# Nanobody mutations at the interface with SycN

The target was the type III secretion chaperone SycN from Chitinimonas.

Target sequence: MSWSAQTLSDFGRQMGMEDLSFNHNGVARFDFADGGSMGIELKSEVVLIYLIRPLGYHGETARQKALRLADRRQGWSMPIQVGCMGANKLIFLTRLPERSFTLPALEEALDLLNRLHQMAQDGR

Starting nanobody (VHH), numbered sequentially along the chain: QVQLQESGGGLVQAGGSLRLSCVASGRTFSNSYKVWFRQAPGKERKFVAAIYFGMISYAESVKGRFTISRDNAKNTVHLQMNSLKPEDTAVYYCHSGTGRHGDDYWGKGTQVTVSS

This is the structural model for those sequences.
């Protein structure tokens, strides 16, 4: 079992999911009931981690805030990229070197991505 | 510092229902995972159900009978337990982590007793 496969397995065991693994394309993806999703993708020497959420009624404002939040000057602990998935979903993505892909690092990444979504869509 | 408080346990006859609640206080971790475990006398603590963002999982023994849900506005996680059986008798614990090793929080537990 590779280092990345072990980390994903550990994450699964923590959540009560036995035998969680990447598919043949190196992807582990989890769709949510609200239309959002979470994904982990093995690339060459990095692991991509992303969180996708549906945009609410104020999606245009959320997209503009998301661009500002992804600005490198914000000083986040990990590099942040932002995008749109079609007309109605927002994605925040980060990456880790494969050697840095540990359970604590995965959970820190997901925490940050979720906070970014909250900040983008709490536009008050 | 996060503090977890379970409630909703009690004595119920087989076939009955109970709803457990776990309220987190102190620093709020709305994106942290919440897990229910249970421990029967003389046995090891066993996984029951988990919720993390939109991910939900259940132990096989409770699928279809128990439902986990989250109320982020009240920082509360619920476990709806239907069709209860005597083997569900245990102390039920709420568990939460912040994604850091060593930052594990546990409630004191709530007793569920199912009589036949």
């Amino acid at each position: 079992m590779s280092w990345s496969a072990q980390t994903l397995s550990d994450f699964g065991r923590q959540m009560g999911m036995e035998d969680l693994s990447f598919n043949h394309n190196g992807v582990a993806r989890f769709d949510f009931a609200d239309g959002g999703s979470m994904g982990i993708e093995l690339k060459s020497e990095v692991v991509l981690i992303y969180l996708i959420r549906p945009l609410g009624y104020h999606g245009e404002t959320a997209r503009q805030k998301a661009l500002r939040l992804a600005d490198r000057r914000q000083g986040w602990s990990m590099p942040i990229q932002v995008g749109c998935m079609g007309a109605n979903k927002l994605i925040f993505l980060t990456r880790l070197p494969e050697r840095s892909f540990t359970l604590p690092a995965l959970e820190e990444a997901l925490d940050l991505l979720n906070r970014l979504h909250q900040m983008a869509q709490d536009g008050r | 510092q996060v503090q977890l408080q379970e409630s909703g346990g009690g004595l119920v006859q087989a076939g009955g229902s109970l709803r457990l609640s776990c309220v987190a206080s102190g620093r709020t971790f709305s994106n942290s995972y919440k897990v229910w475990f249970r421990q029967a006398p003389g046995k090891e603590r066993k996984f029951v159900a988990a919720i993390y963002f939109g991910m939900i999982s259940y132990a096989e023994s409770v699928k279809g009978r128990f439902t986990i849900s989250r109320d982020n506005a009240k920082n509360t996680v619920h476990l709806q337990m239907n069709s209860l059986k005597p083997e569900d008798t245990a102390v039920y614990y709420c568990h939460s982590g912040t994604g850091r090793h060593g930052d594990d929080y546990w409630g004191k537990g709530t007793q569920v007793t199912v009589s036949s």

Every structure and every effect on binding described here was predicted by computation, and none was measured.

## The CDR loops along the target surface

T98→S, in CDR3, ranked better than the starting design. The starting nanobody could not be placed reliably on the target, whereas the variant settled with S98 just reaching target E107, on a helix. Serine keeps the hydroxyl of threonine and drops its methyl group, which may have eased the fit beside the glutamate, although so light a contact explains little. This variant became the parent.

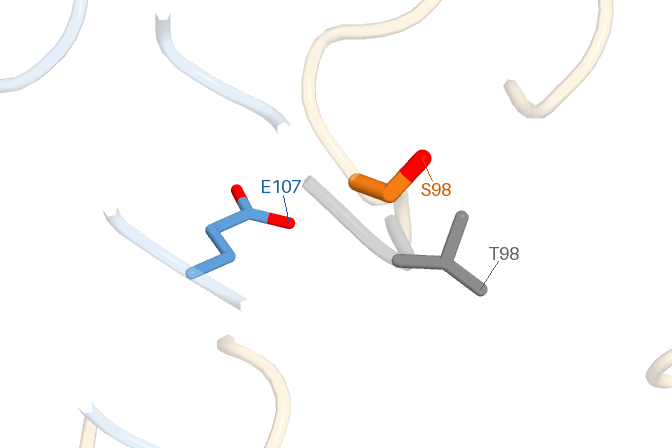
T98→S beside target E107, with the old binder laid onto the new pose; in the close-ups the old side chain is gray, the new one orange and target residues blue. Here and below, any dashes link polar atoms that lie close in one sampled model; the text counts only contacts that most of the models share.

N31→T, in CDR1, was predicted to impair binding. In the parent, N31 grazed target D111, N114 and Q118, and with threonine the complex had no dependable pose. Threonine is shorter and branches close to the backbone, so it may have suited these polar neighbors less well in this parent. N31 was retained.

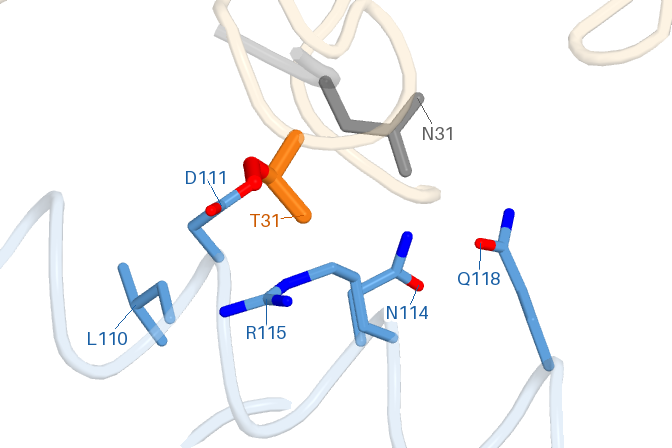
N31→T near target D111, N114 and Q118.

The predicted effect of F53→A, in CDR2, was negative. The binder's F53 had rested against L110 and N114 on the target helix, and the alanine variant was not placed with confidence. A lone methyl group probably offered too little surface to this part of the helix, and the mutation was dropped.

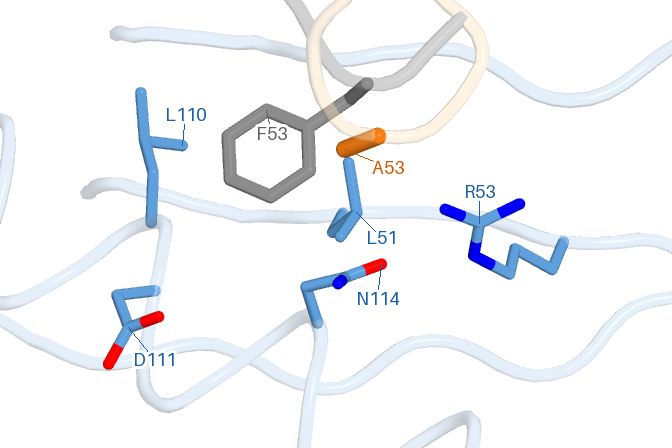
Binder F53→A near target L110, D111 and N114.

G54→K, at the next CDR2 position, ranked worse than the parent. G54 made only marginal contact with target F32, on a strand, and lysine left the pose uncertain. The target's R53 lies nearby, so repulsion between positive charges is a plausible cause. The parent kept its glycine.

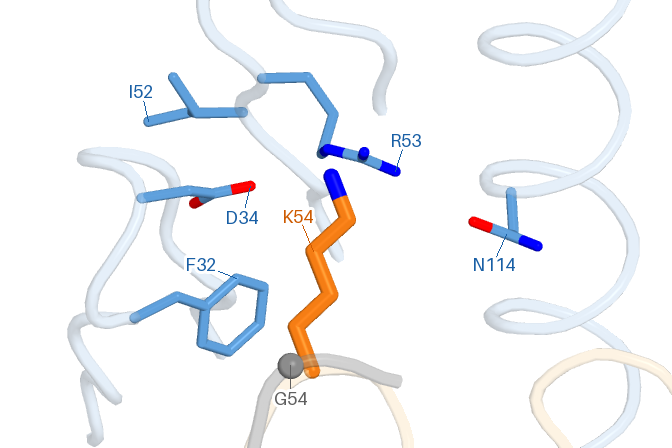
G54→K near target F32, D34 and R53, with the variant laid onto the earlier design's pose.

With S98→D in CDR3, the nanobody was less likely to bind, by the model. The light contact between S98 and target E107 gave way to an unresolved binding mode. Aspartate would bring a negative charge close to that glutamate, which probably suited the site less well than a small, neutral hydroxyl. S98 stayed.

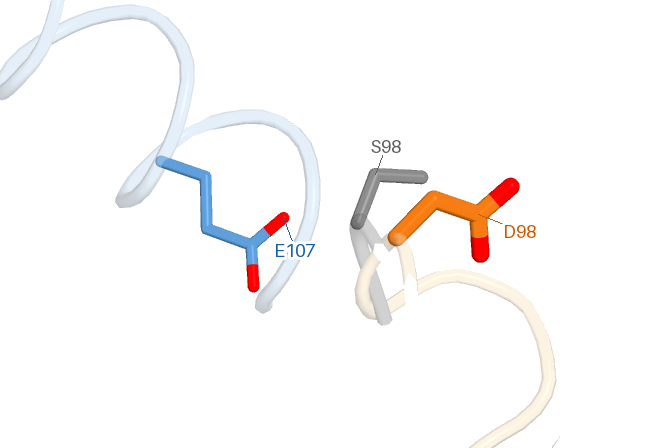
S98→D beside target E107.

The V35→P variant, altered at the end of CDR1, was predicted to bind more weakly. V35 had only brushed target Q14, yet no reliable pose remained with proline. The cause may have lain within the nanobody, since proline restricts the backbone and lacks the amide hydrogen used in strand pairing. It was not carried forward.

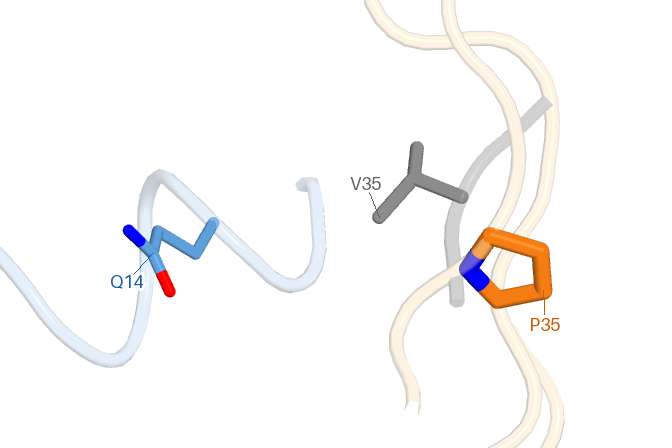
V35→P near target Q14.

F53→G, in CDR2, ranked worse and was discarded. It removed the ring that had lain against target L110 and N114, and the pose again became uncertain. Together with the alanine result, this suggested that the position needed some nonpolar bulk. Glycine may also have made the loop more flexible.

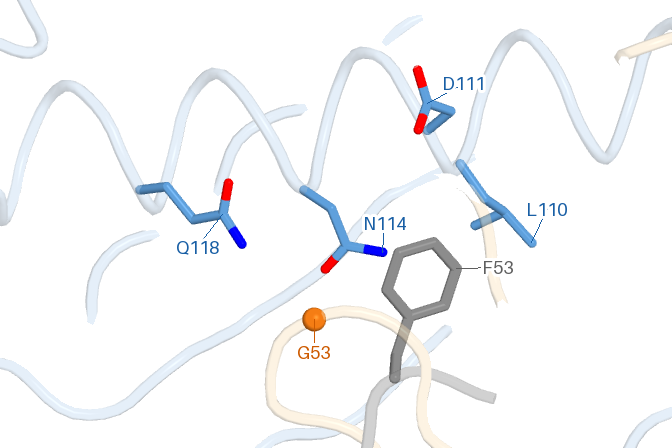
Binder F53→G near target L110, D111 and N114.

## CDR2 at the strands and the hydrophobic patch

G54→E was predicted to improve binding greatly. Where glycine had scarcely reached target F32, glutamate lay against both F32 and R53 of the target and formed a salt bridge with the arginine. In CDR1, the binder's Y33 also gained packing against target F11 and M15 and a hydrogen bond to E107, so the change extended beyond the mutated site.

A side chain that filled the space beside the strands, without the positive charge of lysine, may have seated the whole nanobody better. The contacts alone could not separate the value of the packing from that of the salt bridge. The variant became the new parent.

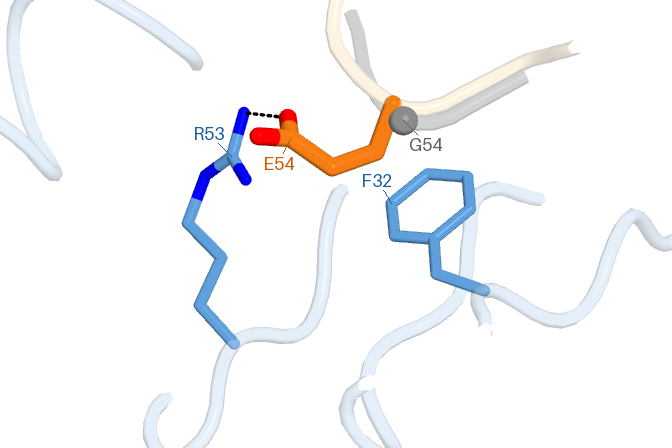
G54→E against target F32 and R53.

M55→F, also in CDR2, ranked far worse than this parent. M55 had reached into a hydrophobic cluster of target F11, M15, F30, F32 and M38, and the phenylalanine variant could not be positioned reliably. Both residues are nonpolar, so shape was the likelier problem: a broad, rigid ring may not have fitted a space that accepted an aliphatic chain. M55 was kept.

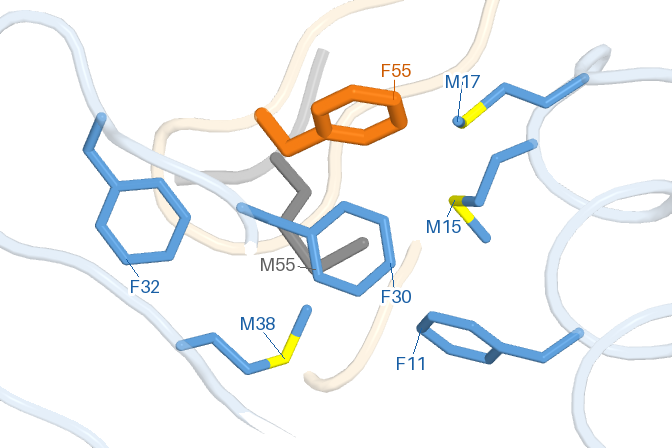
M55→F among target F11, M15, M17, F30, F32 and M38.

For I56→Y in CDR2, the predicted effect was strongly negative. I56 sat at the margin of the interface, in faint contact with target M15 and M17, and tyrosine left no credible pose. Those contacts did not account for so large a loss, although the bigger ring could have crowded the target or disturbed the loop. The parent was unchanged.

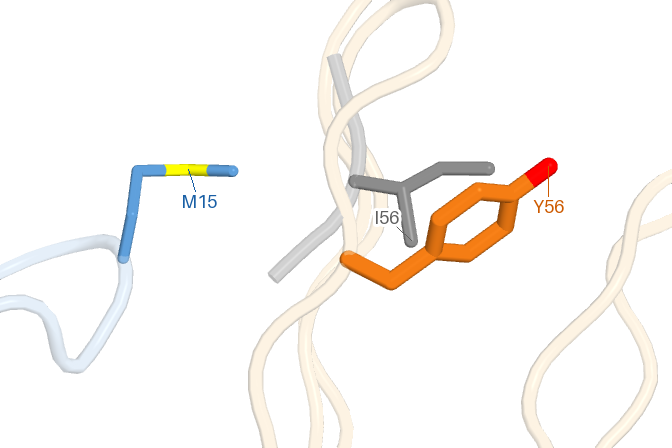
I56→Y near target M15.

Y52→L, in CDR2, was predicted to bind much more weakly. Leucine still lay against target F11 and M15, as tyrosine had, but the surrounding contacts shifted. The binder's Y33 and M55 lost their packing on F11, and its S57 lost M15. Binder E54 came close to the like-charged target D34.

New contacts appeared, a hydrogen bond from binder Y33 to target Q14 and packing of binder F53 on target M38, but they evidently did not compensate. The tyrosine ring probably helped to hold its neighbors in position over the patch, and it was retained.

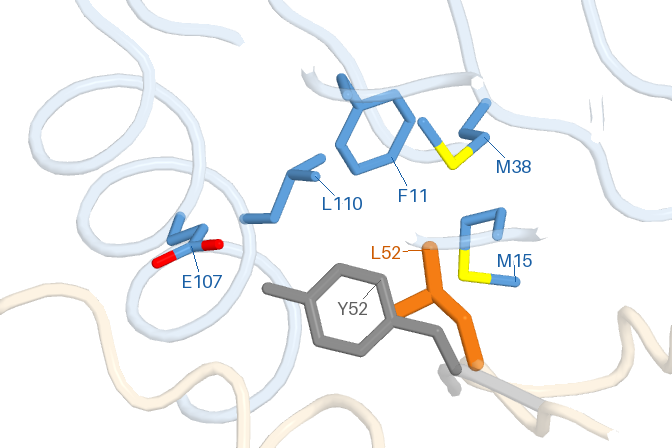
Y52→L against target F11 and M15, with M38, E107 and L110 nearby.

M55→L ranked better than the parent. Leucine preserved the contacts of this CDR2 position with target F11, M15 and F30, gave up F32 and M38, and added M17 in the adjoining loop. Given the phenylalanine result, the site appeared to prefer a medium-sized aliphatic group, and leucine may have filled it with less flexibility than methionine. L55 was carried into the parent.

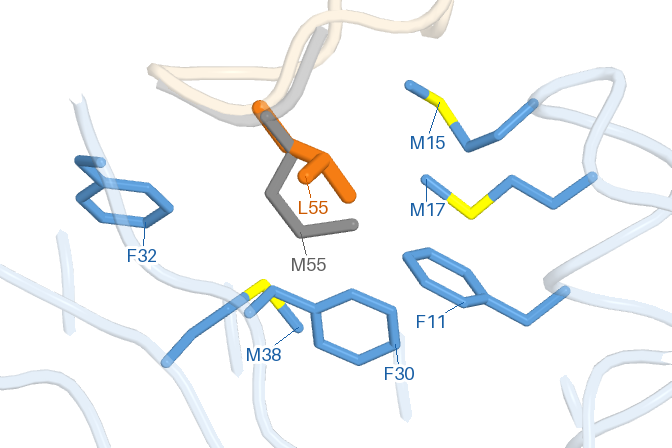
M55→L among target F11, M15, M17, F30, F32 and M38.

## The interface rim and the helix bearing E107

D104→E, in CDR3, left predicted binding about the same. Neither residue made a persistent contact with the target. Lengthening an acidic side chain away from the interface, with no change in charge, would be expected to matter little. The parent kept D104.

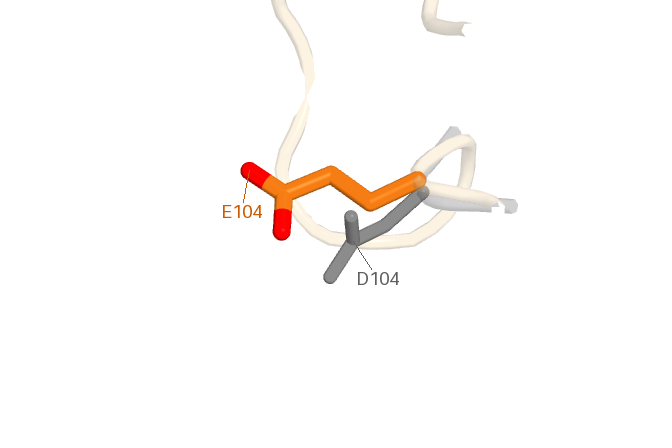
D104→E, with no target residue close enough to be drawn.

Y33→I, in CDR1, made the nanobody far less likely to bind, by the model. Y33 had bridged two target helices, packing against F11, Q14 and M15 on one while contacting and hydrogen bonding to E107 on the other. Isoleucine maintained the contacts with the first helix but lost E107.

CDR3 loosened as well: G99 lost its backbone hydrogen bond to target E107, and R100 no longer rested on target P104. Binder Y52 gained a contact with target L110, apparently too little to offset this. The reach and hydroxyl of tyrosine seemed to tie the hydrophobic patch to the acidic helix, and Y33 was kept.

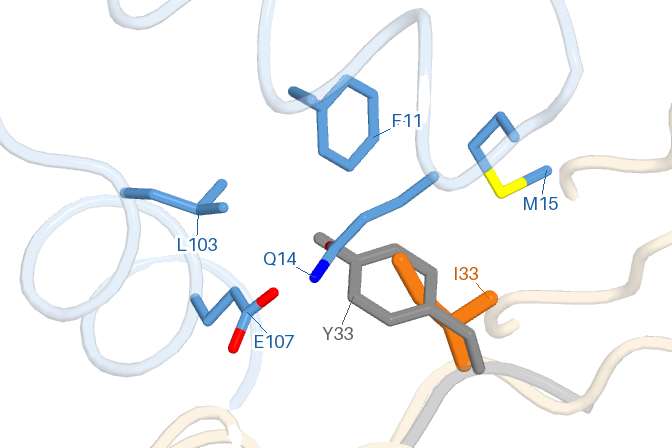
Y33→I near target F11, Q14, M15 and E107.

E54→F, in CDR2, ranked about level with the parent. Glutamate had packed against target F32 and formed a salt bridge with target R53. Phenylalanine could make no salt bridge but lay against both residues, and binder L55 gained contact with F32. A negative charge was therefore not essential here, and aromatic packing may have made up for its loss. E54 remained in the parent.

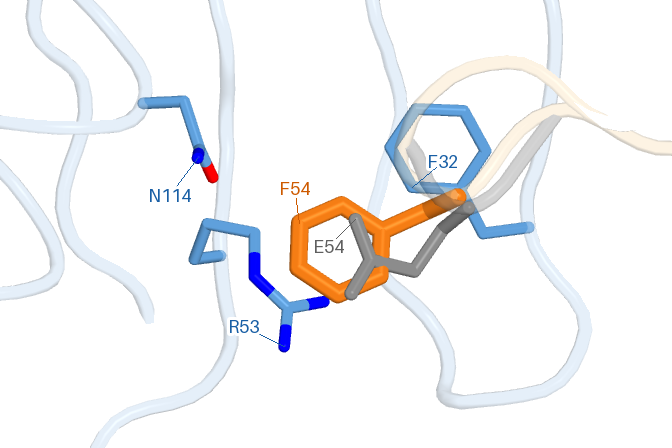
E54→F against target F32 and R53.

N31→T in CDR1, F53→V in CDR2 and G99→A in CDR3, introduced together, were predicted to improve binding. N31 had packed against target D111, and T31 kept that contact while adding a hydrogen bond. The binder's F53 had covered target L110, D111 and N114, whereas the smaller V53 touched only N114. A99 preserved the backbone hydrogen bond from G99 to target E107 and added packing against L103 and P104. Binder R100 also gained a salt bridge with target D111.

Together, these changes may have let CDR1 and CDR3 sit closer along the helix, but no single mutation could be credited. N31→T alone had ranked worse in an earlier parent, so its effect may have depended on the surrounding residues. Valine retained more nonpolar bulk than the alanine and glycine tried at position 53, though it was never tested alone. All three mutations were kept.

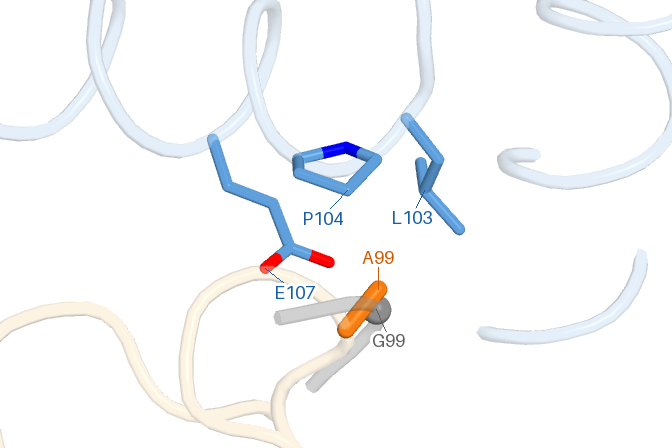
G99→A beside target L103, P104 and E107.

## The complex as a whole

The best design carried N31→T, F53→V, G54→E, M55→L, T98→S and G99→A. It ranked far better than the starting nanobody, and its interface was predicted with confidence.

Sequence of the best design: QVQLQESGGGLVQAGGSLRLSCVASGRTFSTSYKVWFRQAPGKERKFVAAIYVELISYAESVKGRFTISRDNAKNTVHLQMNSLKPEDTAVYYCHSGSARHGDDYWGKGTQVTVSS

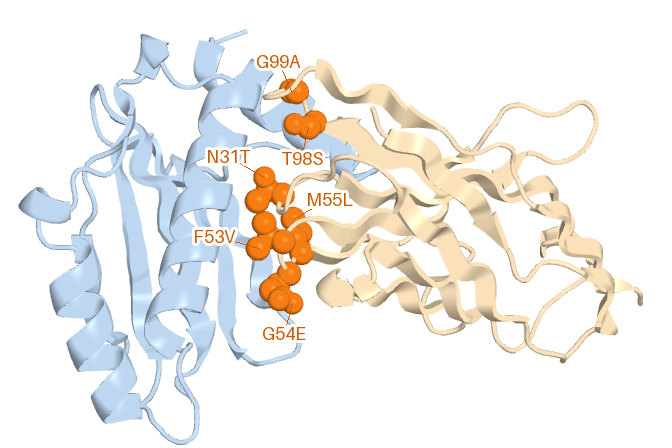
The whole final complex, with the target in pale blue, the binder in pale orange and the side chains that differ from the start as orange spheres.

## What the predictions favored against SycN

The predictions favored a binder that covered the hydrophobic patch formed by target F11, M15, M17 and F30. Tyrosines at binder positions 33 and 52 and a medium-sized aliphatic residue at 55, best of all leucine, carried this part of the interface. Framework F47 and CDR2 residues A50 and S57 surrounded target M15, with S57 hydrogen bonding to its backbone. Beside the patch, position 54 favored a side chain able to pack against target F32 and R53, with glutamate and phenylalanine serving about equally.

Along the acidic helix, the favored design offered hydrogen bond donors and a positive charge. Target E107 was engaged by binder Y33, the small, neutral S98 and the backbone of A99 and R100, while target D111 paired with T31 and R100. Binder A99 packed against target L103 and P104, and V53 against target N114. T31, V53 and A99 were supported only as a combination.

The predictions disfavored like charges facing each other, as with aspartate at binder position 98 near target E107 or lysine at 54 near target R53. They also disfavored the aromatic rings tried at 55 and 56, proline at 35, alanine or glycine at 53, and aliphatic replacements for the tyrosines at 33 and 52.